User: The target is the bacillithiol system redox-active protein YtxJ from an Acidobacteriota bacterium: MTTYQEIESKTKLEELIRSTREHPLLIFKHSNSCGISNRAFDEFQKYLDTPESASVGNYVIVVQNSREASDELERLTGIRHESPQAILVNKGKAIWSDSHMALKKGLLLDALKNLSL

The starting binder is a nanobody: QVQLQESGGGLVQPGGSLRLSCTASESNFNGVGMGWYRQISGKERELVARIYLVISLTDYSDSVKGRFTITRDNTKNTVYLQMNSLKRGDTAVYYCNAVERRNGDLTTIWGQGTQVTVSS

The two are predicted to dock like this:
């Protein structure tokens, strides 16, 4: 089982985005008071149970816990904020994102194929 | 804790070939990626090639696509970089790296580097 870590600050997010020069990250934006986001988060946890998910660093921003980190991710990637939302970051750039009801385990696994483009 | 052992660098003429190898020293290596970066004198390290060990995908910088190939020995913790059609601009110190998952985070392990010199 792959674990995730929460990003709670702008500074940590900036450090993590720079680290994608060395390894990719999948960042999940979660709103913990939203039913759609809670269901997508359950799917994200199913994705974490796969061996493939170990290929990237897996992180969560809970918007209620750090709006600053959420806003910074939007600024650094240029990807309009959504919740729920998943963003795959490699070499300092968002190379895939999707949001809302599309966020299923299978879509998250398929997103990893973008690491070869 | 994991150590990387690199070999294969040297001097070669333009148009020539070299093959680099890199082995992770621990049998319990929990690697998720291995690759090669290079540092051209006066510049920052840049990605050359990376292989994702679990999902078996490869990634190359645009400057080496079609000329360099990264492969993995399925029986060892070893990756190879086949470098064909070498150019003077490929002269650099080449560093093997490995990415390992520890305590929920990814950390990078670097080799000591091997010099590749392309000169006539």
């Amino acid at each position: 089982m792959t674990t995730y870590q929460e990003i709670e600050s702008k500074t940590k997010l900036e450090e993590l985005i720079r680290s994608t020069r060395e390894h990719p990250l999948l960042i999940f934006k979660h709103s913990n008071s939203c039913g759609i986001s809670n269901r997508a988060f359950d799917e994200f946890q199913k994705y974490l149970d796969t061996p493939e998910s170990a290929s990237v660093g897996n992180y969560v921003i809970v918007v209620q816990n750090s709006r600053e980190a959420s806003d910074e991710l939007e600024r650094l990637t240029g990807i309009r904020h959504e919740s729920p939302q998943a963003i795959l970051v490699n070499k300092g750039k968002a190379i895939w994102s999707d949001s809302h009801m599309a966020l299923k385990k299978g879509l998250l696994l398929d997103a990893l194929k973008n690491l070869s483009l | 804790q994991v150590q990387l052992q690199e070999s294969g660098g040297g001097l070669v003429q333009p148009g020539g070939s070299l093959r680099l190898s890199c082995t992770a020293s621990e049998s319990n290596f929990n690697g998720v990626g291995m690759g090669w970066y290079r540092q051209i004198s006066g510049k920052e390290r840049e990605l050359v090639a990376r292989i994702y060990l679990v999902i078996s995908l490869t990634d190359y910088s645009d400057s080496v696509k079609g000329r360099f190939t990264i492969t993995r020995d399925n029986t060892k913790n070893t990756v190879y970089l086949q470098m064909n059609s070498l150019k003077r601009g490929d002269t650099a110190v080449y560093y093997c790296n490995a990415v390992e998952r520890r305590n929920g985070d990814l950390t990078t392990i670097w080799g000591q580097g091997t010099q590749v010199t392309v000169s006539s």

Where does it sit?

Expert: It covers the target's R21 to P24 and P51 to Y59, reaching the N-terminus, N90, K91 and the helix around L115. Numbering is sequential along each chain, not an antibody scheme. All structures and binding effects here are predictions and may be mistaken.

User: G104 in the binder's CDR3 only grazes target T3 and Q5. Suppose G104P were present. Would the nanobody bind more poorly?

Expert: No, it is predicted to bind better, and this mutant becomes the incumbent, the best design so far. Proline rests against target Q5, and binder N103 gains a hydrogen bond to the target's M1 backbone. The ring probably stiffens the loop in a useful shape.

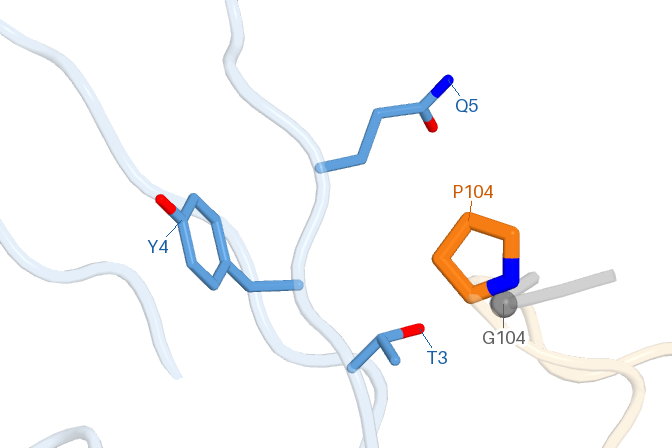
G104P beside target T3, Y4 and Q5, with the old side chain gray, the new one orange and target residues blue. Dashes in these pictures mark polar contacts in a single prediction; only those that persist from model to model count as bonds in the text.

User: Y52 in CDR2 lies against target P24 and L115. Is Y52F worth pursuing?

Expert: Not for binding, which is predicted to be unchanged, so the incumbent stays. Phenylalanine keeps both contacts, suggesting that the hydroxyl is dispensable.

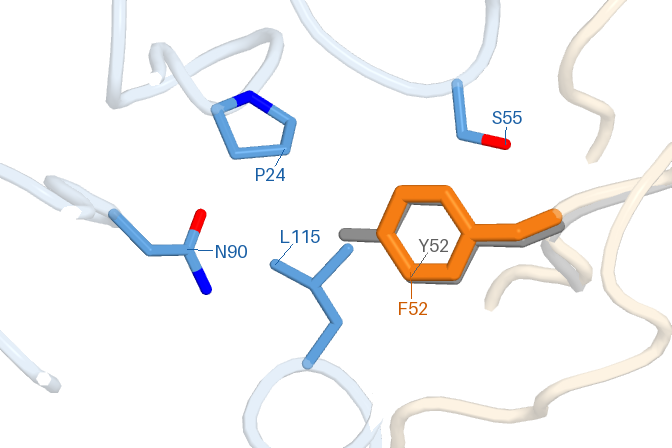
Y52F with target P24, S55, N90 and L115.

User: T108 in CDR3 touches and hydrogen-bonds to target E22. Does T108V enhance binding?

Expert: No, predicted binding is greatly diminished. The nanobody docks differently, with valine against target P51 and E52. Valine has threonine's shape without its hydroxyl, so that hydrogen bond likely anchors the original pose.

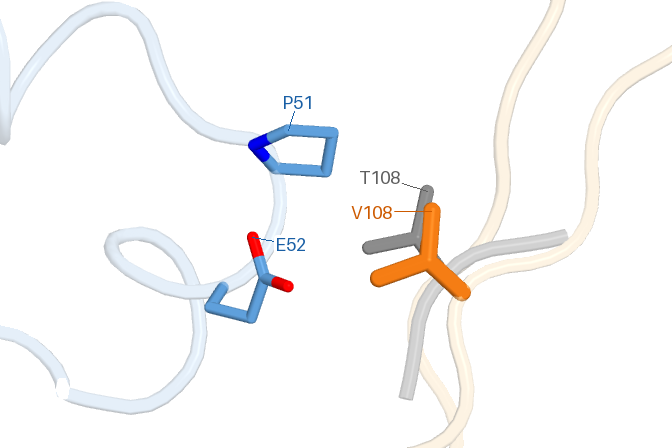
T108V near target P51 and E52, with the binders superimposed.

User: R101 in CDR3 leans on target A54. Is R101L neutral?

Expert: Yes, neutral in the prediction, and it is not kept. Leucine touches target A54 and T2, so the positive charge seems unnecessary here.

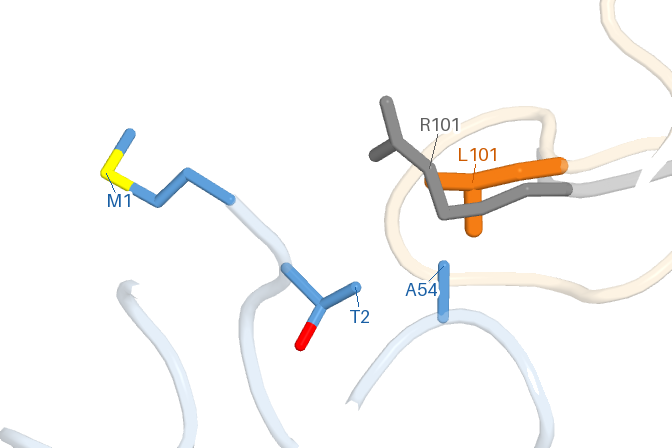
R101L with target M1, T2 and A54.

User: R50 in CDR2 hydrogen-bonds to the target's E22 backbone. Is my colleague right that R50Q binds more poorly than the incumbent?

Expert: Yes, it is predicted to be far poorer, with no reliable binding pose emerging. Glutamine is shorter and uncharged, and either difference could matter.

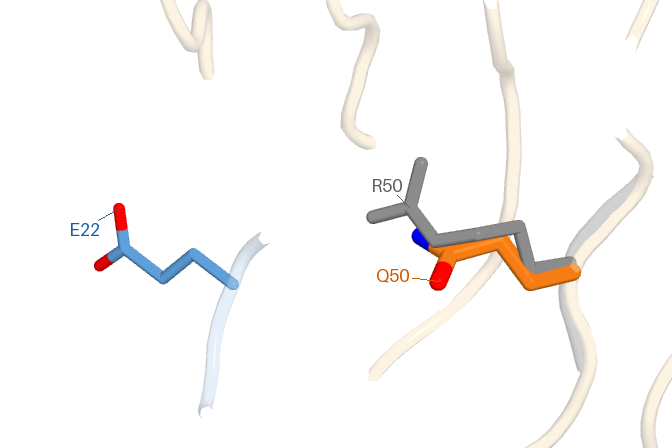
R50Q near target E22, with the binders superimposed.

User: Back to Y52, on target P24 and L115. Would Y52L make a poorer binder?

Expert: Yes, a much poorer one by prediction. The pose changes, and leucine ends up on target A54. Since phenylalanine is tolerated, this patch probably needs a broad, flat ring.

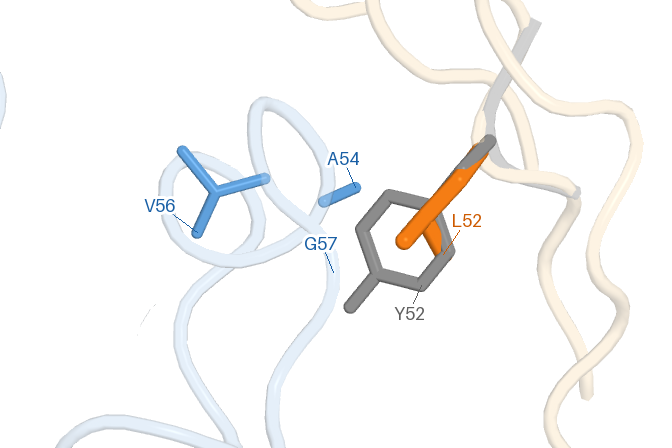
Y52L near target A54, V56 and G57, with the binders superimposed.

User: L106 in CDR3 nestles against target H23, V56 and G57. Is L106I worth pursuing?

Expert: No, it is expected to bind far worse. The nanobody shifts, placing isoleucine against target S55 and L112. Branching next to the backbone may fit the original niche badly.

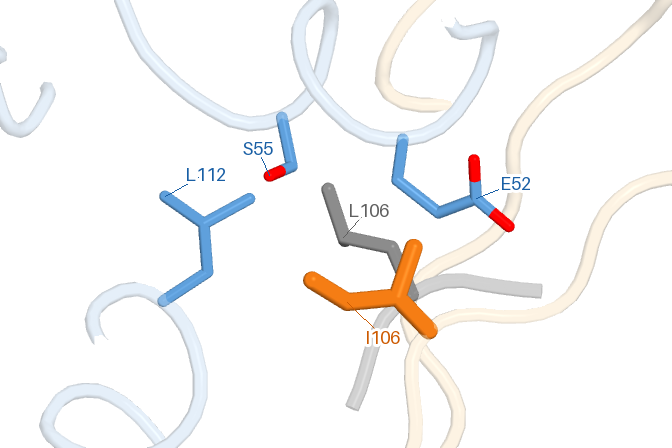
L106I near target E52, S55 and L112, with the binders superimposed.

User: G33 in CDR1 has no lasting contact with the target. Does G33I enhance binding?

Expert: Yes, predicted binding is enhanced, making this the incumbent. Isoleucine reaches target H23, apparently filling space that glycine leaves empty. Binder R50 also gains a hydrogen bond to target N90, and binder R101 one to the target's A54 backbone.

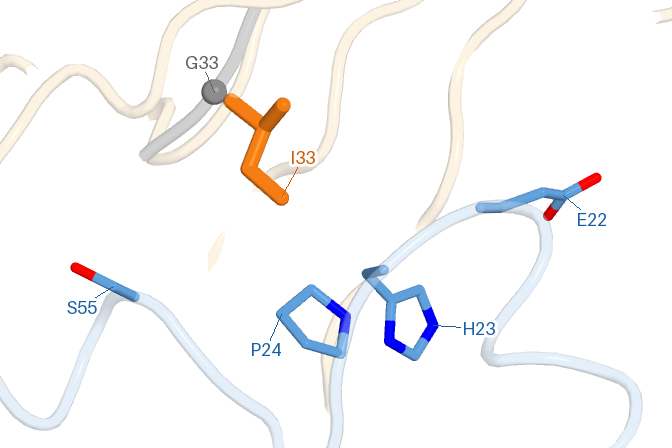
G33I with target E22, H23, P24 and S55.

User: With I33 in place, Y52 still covers target P24 and L115. Is Y52L neutral now?

Expert: No, it is again predicted to be strongly detrimental. Leucine holds target L115 but loses P24. The salt bridge from binder E44 to target R21 disappears, as does binder R50's bond to the target's E22 backbone. Losing the ring seems to loosen the wider interface.

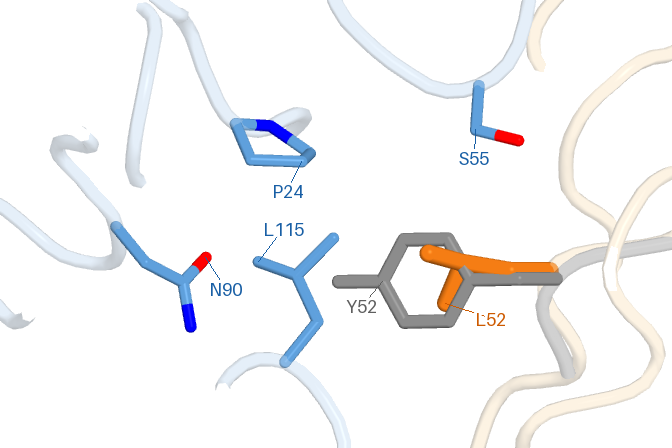
Y52L with target P24, S55, N90 and L115.

User: Consider R50H, Y52F and L57H together in CDR2. R50 bonds to target E22 and N90, Y52 covers target P24 and L115, and L57 touches target K113 and S116. My colleague expects poorer binding. Is that so?

Expert: Yes, the prediction is far poorer. H50 makes no lasting contact, F52 keeps the tyrosine's partners, and H57 hydrogen-bonds to target S116 but leaves K113. The bridge to target R21 is lost too. Y52F alone is harmless earlier, so I suspect the histidines, though neither is isolated.

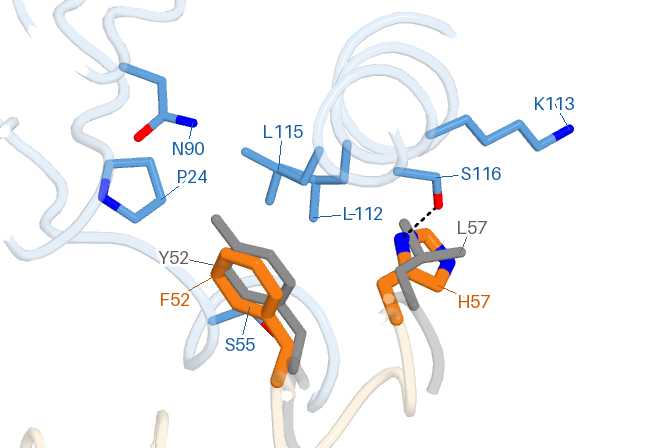
L57H and Y52F with target P24, K113, L115 and S116.

User: V54 in CDR2 touches target P51. Suppose V54I were present. Would binding suffer?

Expert: No, it is modelled as about equally good, and valine stays. Isoleucine adds contact with target A54, so there seems to be room but little to gain.

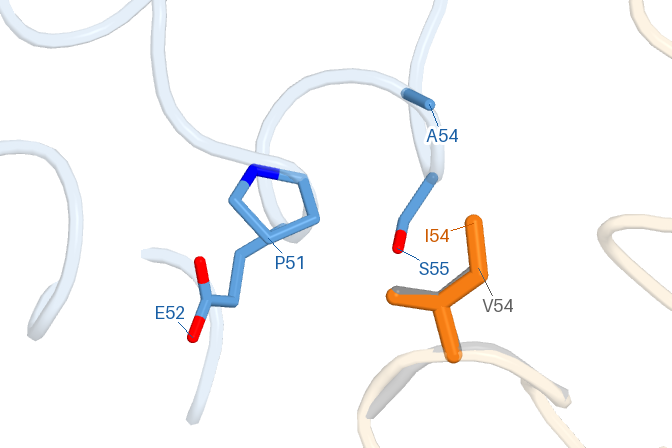
V54I with target P51, E52, A54 and S55.

User: I33 touches target H23, L57 touches target K113 and S116, and N103 bonds to the target's M1 backbone. Is the I33E, L57N, N103L mutant worth pursuing?

Expert: No, it is predicted to bind far worse, with no dependable pose. Two hydrophobic contact residues turn polar, and E33 may bring negative charge near target E22, but the blame cannot be apportioned.

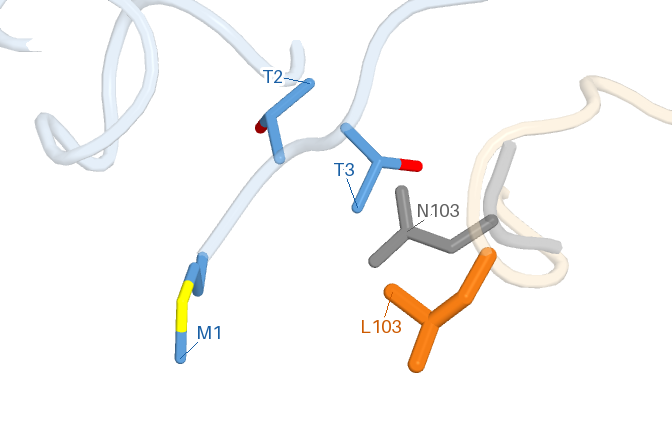
N103L near target M1, T2 and T3, with the binders superimposed.

User: L106 still sits against target H23, V56 and G57. Does L106R enhance binding?

Expert: No, predicted binding falls sharply. Arginine hydrogen-bonds to the backbone of target A54 and V56, while binder R101 loses its bonds to those residues and the bridge to target R21 breaks. The two arginines may compete, and leucine's packing is sacrificed.

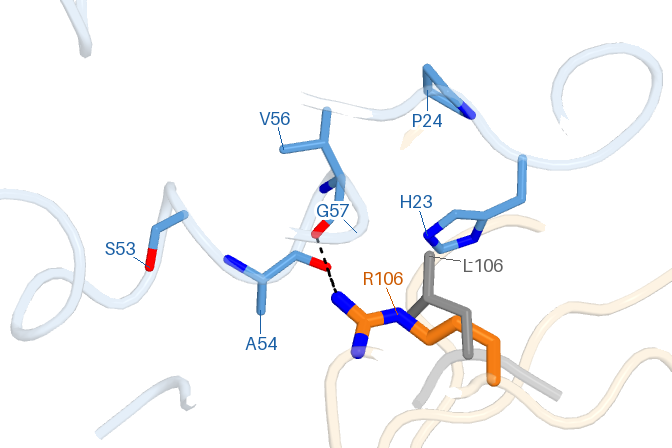
L106R with target H23, A54, V56 and G57.

User: R50 bonds to target N90 and the E22 backbone, close to the target's likewise positive K91. Is R50K neutral?

Expert: Yes, it is predicted to be neutral, and arginine stays. Lysine only brushes target E22 and N90. Set beside glutamine and histidine, this suggests that a long, positive side chain matters more than those particular hydrogen bonds.

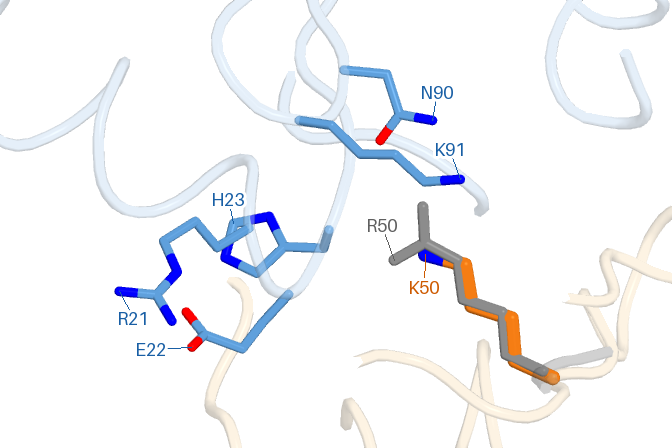
R50K with target R21, E22, N90 and K91.

User: D59 in CDR2 forms a salt bridge with target K91, R101 bonds to the backbone of target A54 and V56, and L106 fills its usual niche. Does D59Q with R101N and L106Y bind more poorly, as my colleague thinks?

Expert: No, predicted binding is comparable, and the incumbent stays. Q59 bonds to target N90 and touches S116, while N101 hardly reaches target A54. Y106 takes over the backbone bonds and packs against target A54, V56 and G57. Unlike R106, it keeps packing and has no neighboring arginine to compete with, which may help, though gains and losses could be cancelling.

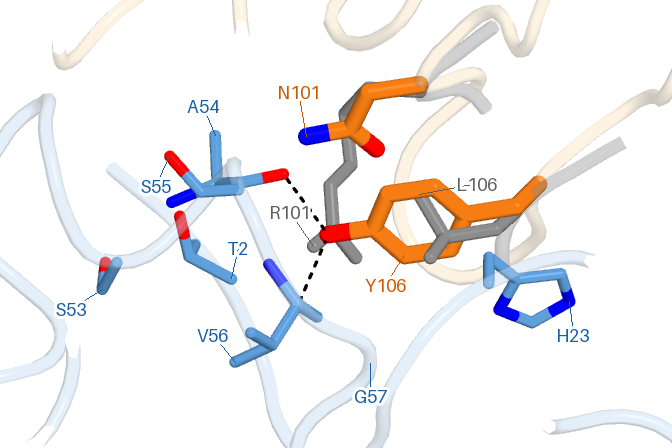
L106Y and R101N with target H23, A54, V56 and G57.

User: L57 lies against target K113 and S116. Would L57I make a poorer binder?

Expert: No, it is expected to be about as good, and is not adopted. Both contacts persist, so this spot seems less particular about branching than binder position 106.

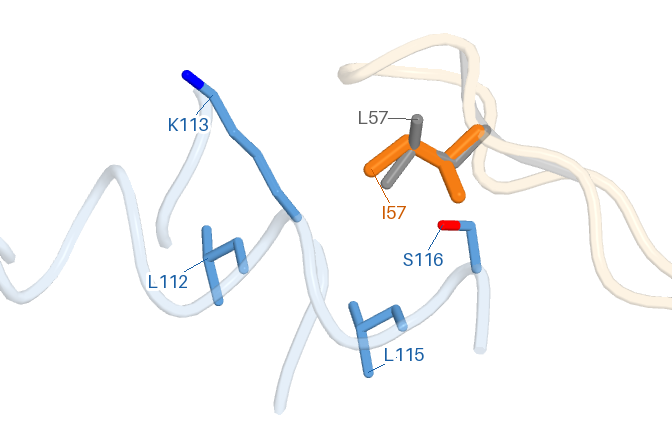
L57I with target L112, K113, L115 and S116.

User: N30 and G31 in CDR1 have no lasting target contacts, while Y52 covers target P24 and L115. Is N30K with G31I and Y52F worth pursuing?

Expert: Yes, it is predicted to bind better and becomes the incumbent. K30 and I31 make no lasting contact either, and F52 keeps the same partners. Binder D105 trades a hydrogen bond to target Q5 for one to Y59, and binder R50 loses its bond to target E22. These contacts do not explain the gain. CDR1's shape might contribute, but no single mutation can be credited.

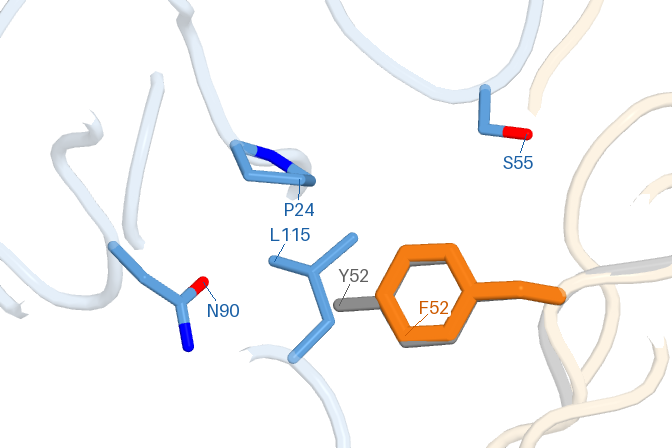
Y52F with target P24, S55, N90 and L115.

User: N103 in CDR3 bonds to the backbone of target M1 and T3. Does N103G enhance binding?

Expert: No, predicted binding is essentially unaltered, so asparagine stays. Glycine just skims target T3, and the bridge from binder D59 to target K91 also goes. Neither that bridge nor the bonds to the presumably mobile N-terminus seem essential.

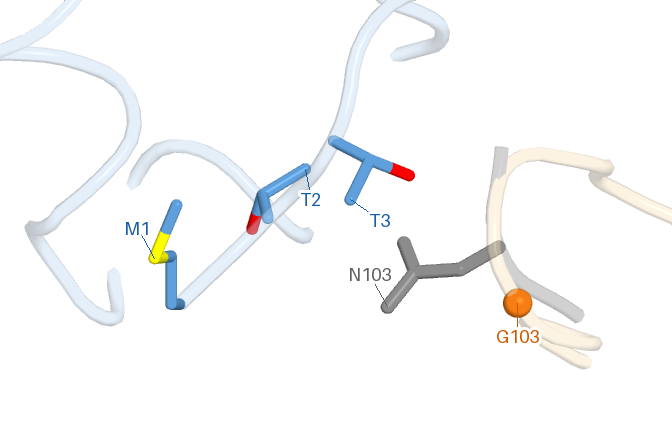
N103G with target M1, T2 and T3.

User: V32 in CDR1 rests on target A54. Is V32G neutral?

Expert: No, it is predicted to be detrimental, and valine stays. Glycine loses the contact, and binder N103 loses its bond to target T3. Less hydrophobic packing and a floppier loop are plausible causes.

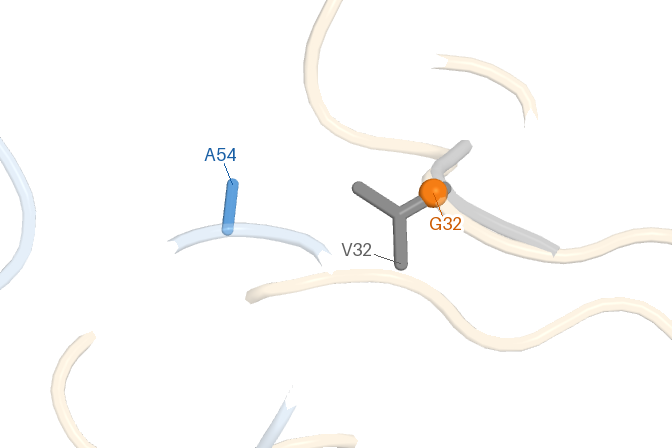
V32G with target A54.

User: Which design is best overall, and what does this target want?

Expert: The best carries N30K, G31I, G33I, Y52F and G104P. It has a confidently modelled interface and is predicted to bind far better than the start: QVQLQESGGGLVQPGGSLRLSCTASESNFKIVIMGWYRQISGKERELVARIFLVISLTDYSDSVKGRFTITRDNTKNTVYLQMNSLKRGDTAVYYCNAVERRNPDLTTIWGQGTQVTVSS

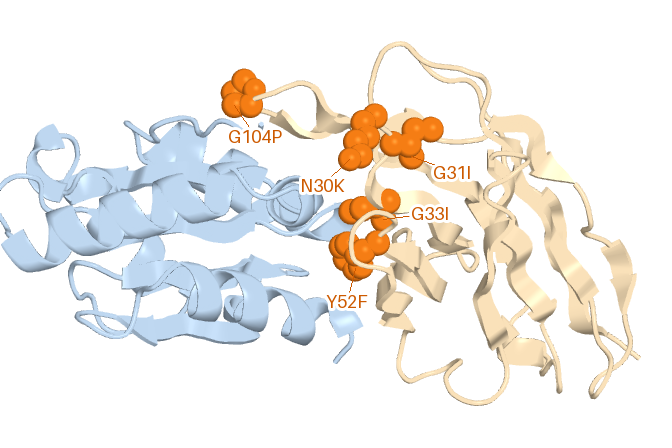
The final complex, with the target pale blue, the binder pale orange and side chains that differ from the start as orange spheres.

The predictions favor a grip centered on the target's R21 to P24. On the binder, that means an aromatic ring at 52 over target P24 and L115, threonine at 108 bonding to target E22, and arginine or lysine at 50. They favor hydrophobic packing from I33 and L106 against target H23 and from V32 against target A54, with proline at 104 beside target Q5. Binder E44's bridge to target R21 also looks worth preserving, since several much weaker mutants lose it.

Binder positions 101 and 103 appear forgiving, and 54 and 57 accept isoleucine. The predictions argue against shortening and neutralizing 50, leucine at 52, valine at 108, glycine at 32, and isoleucine or arginine at 106, where tyrosine is tolerated in one combination.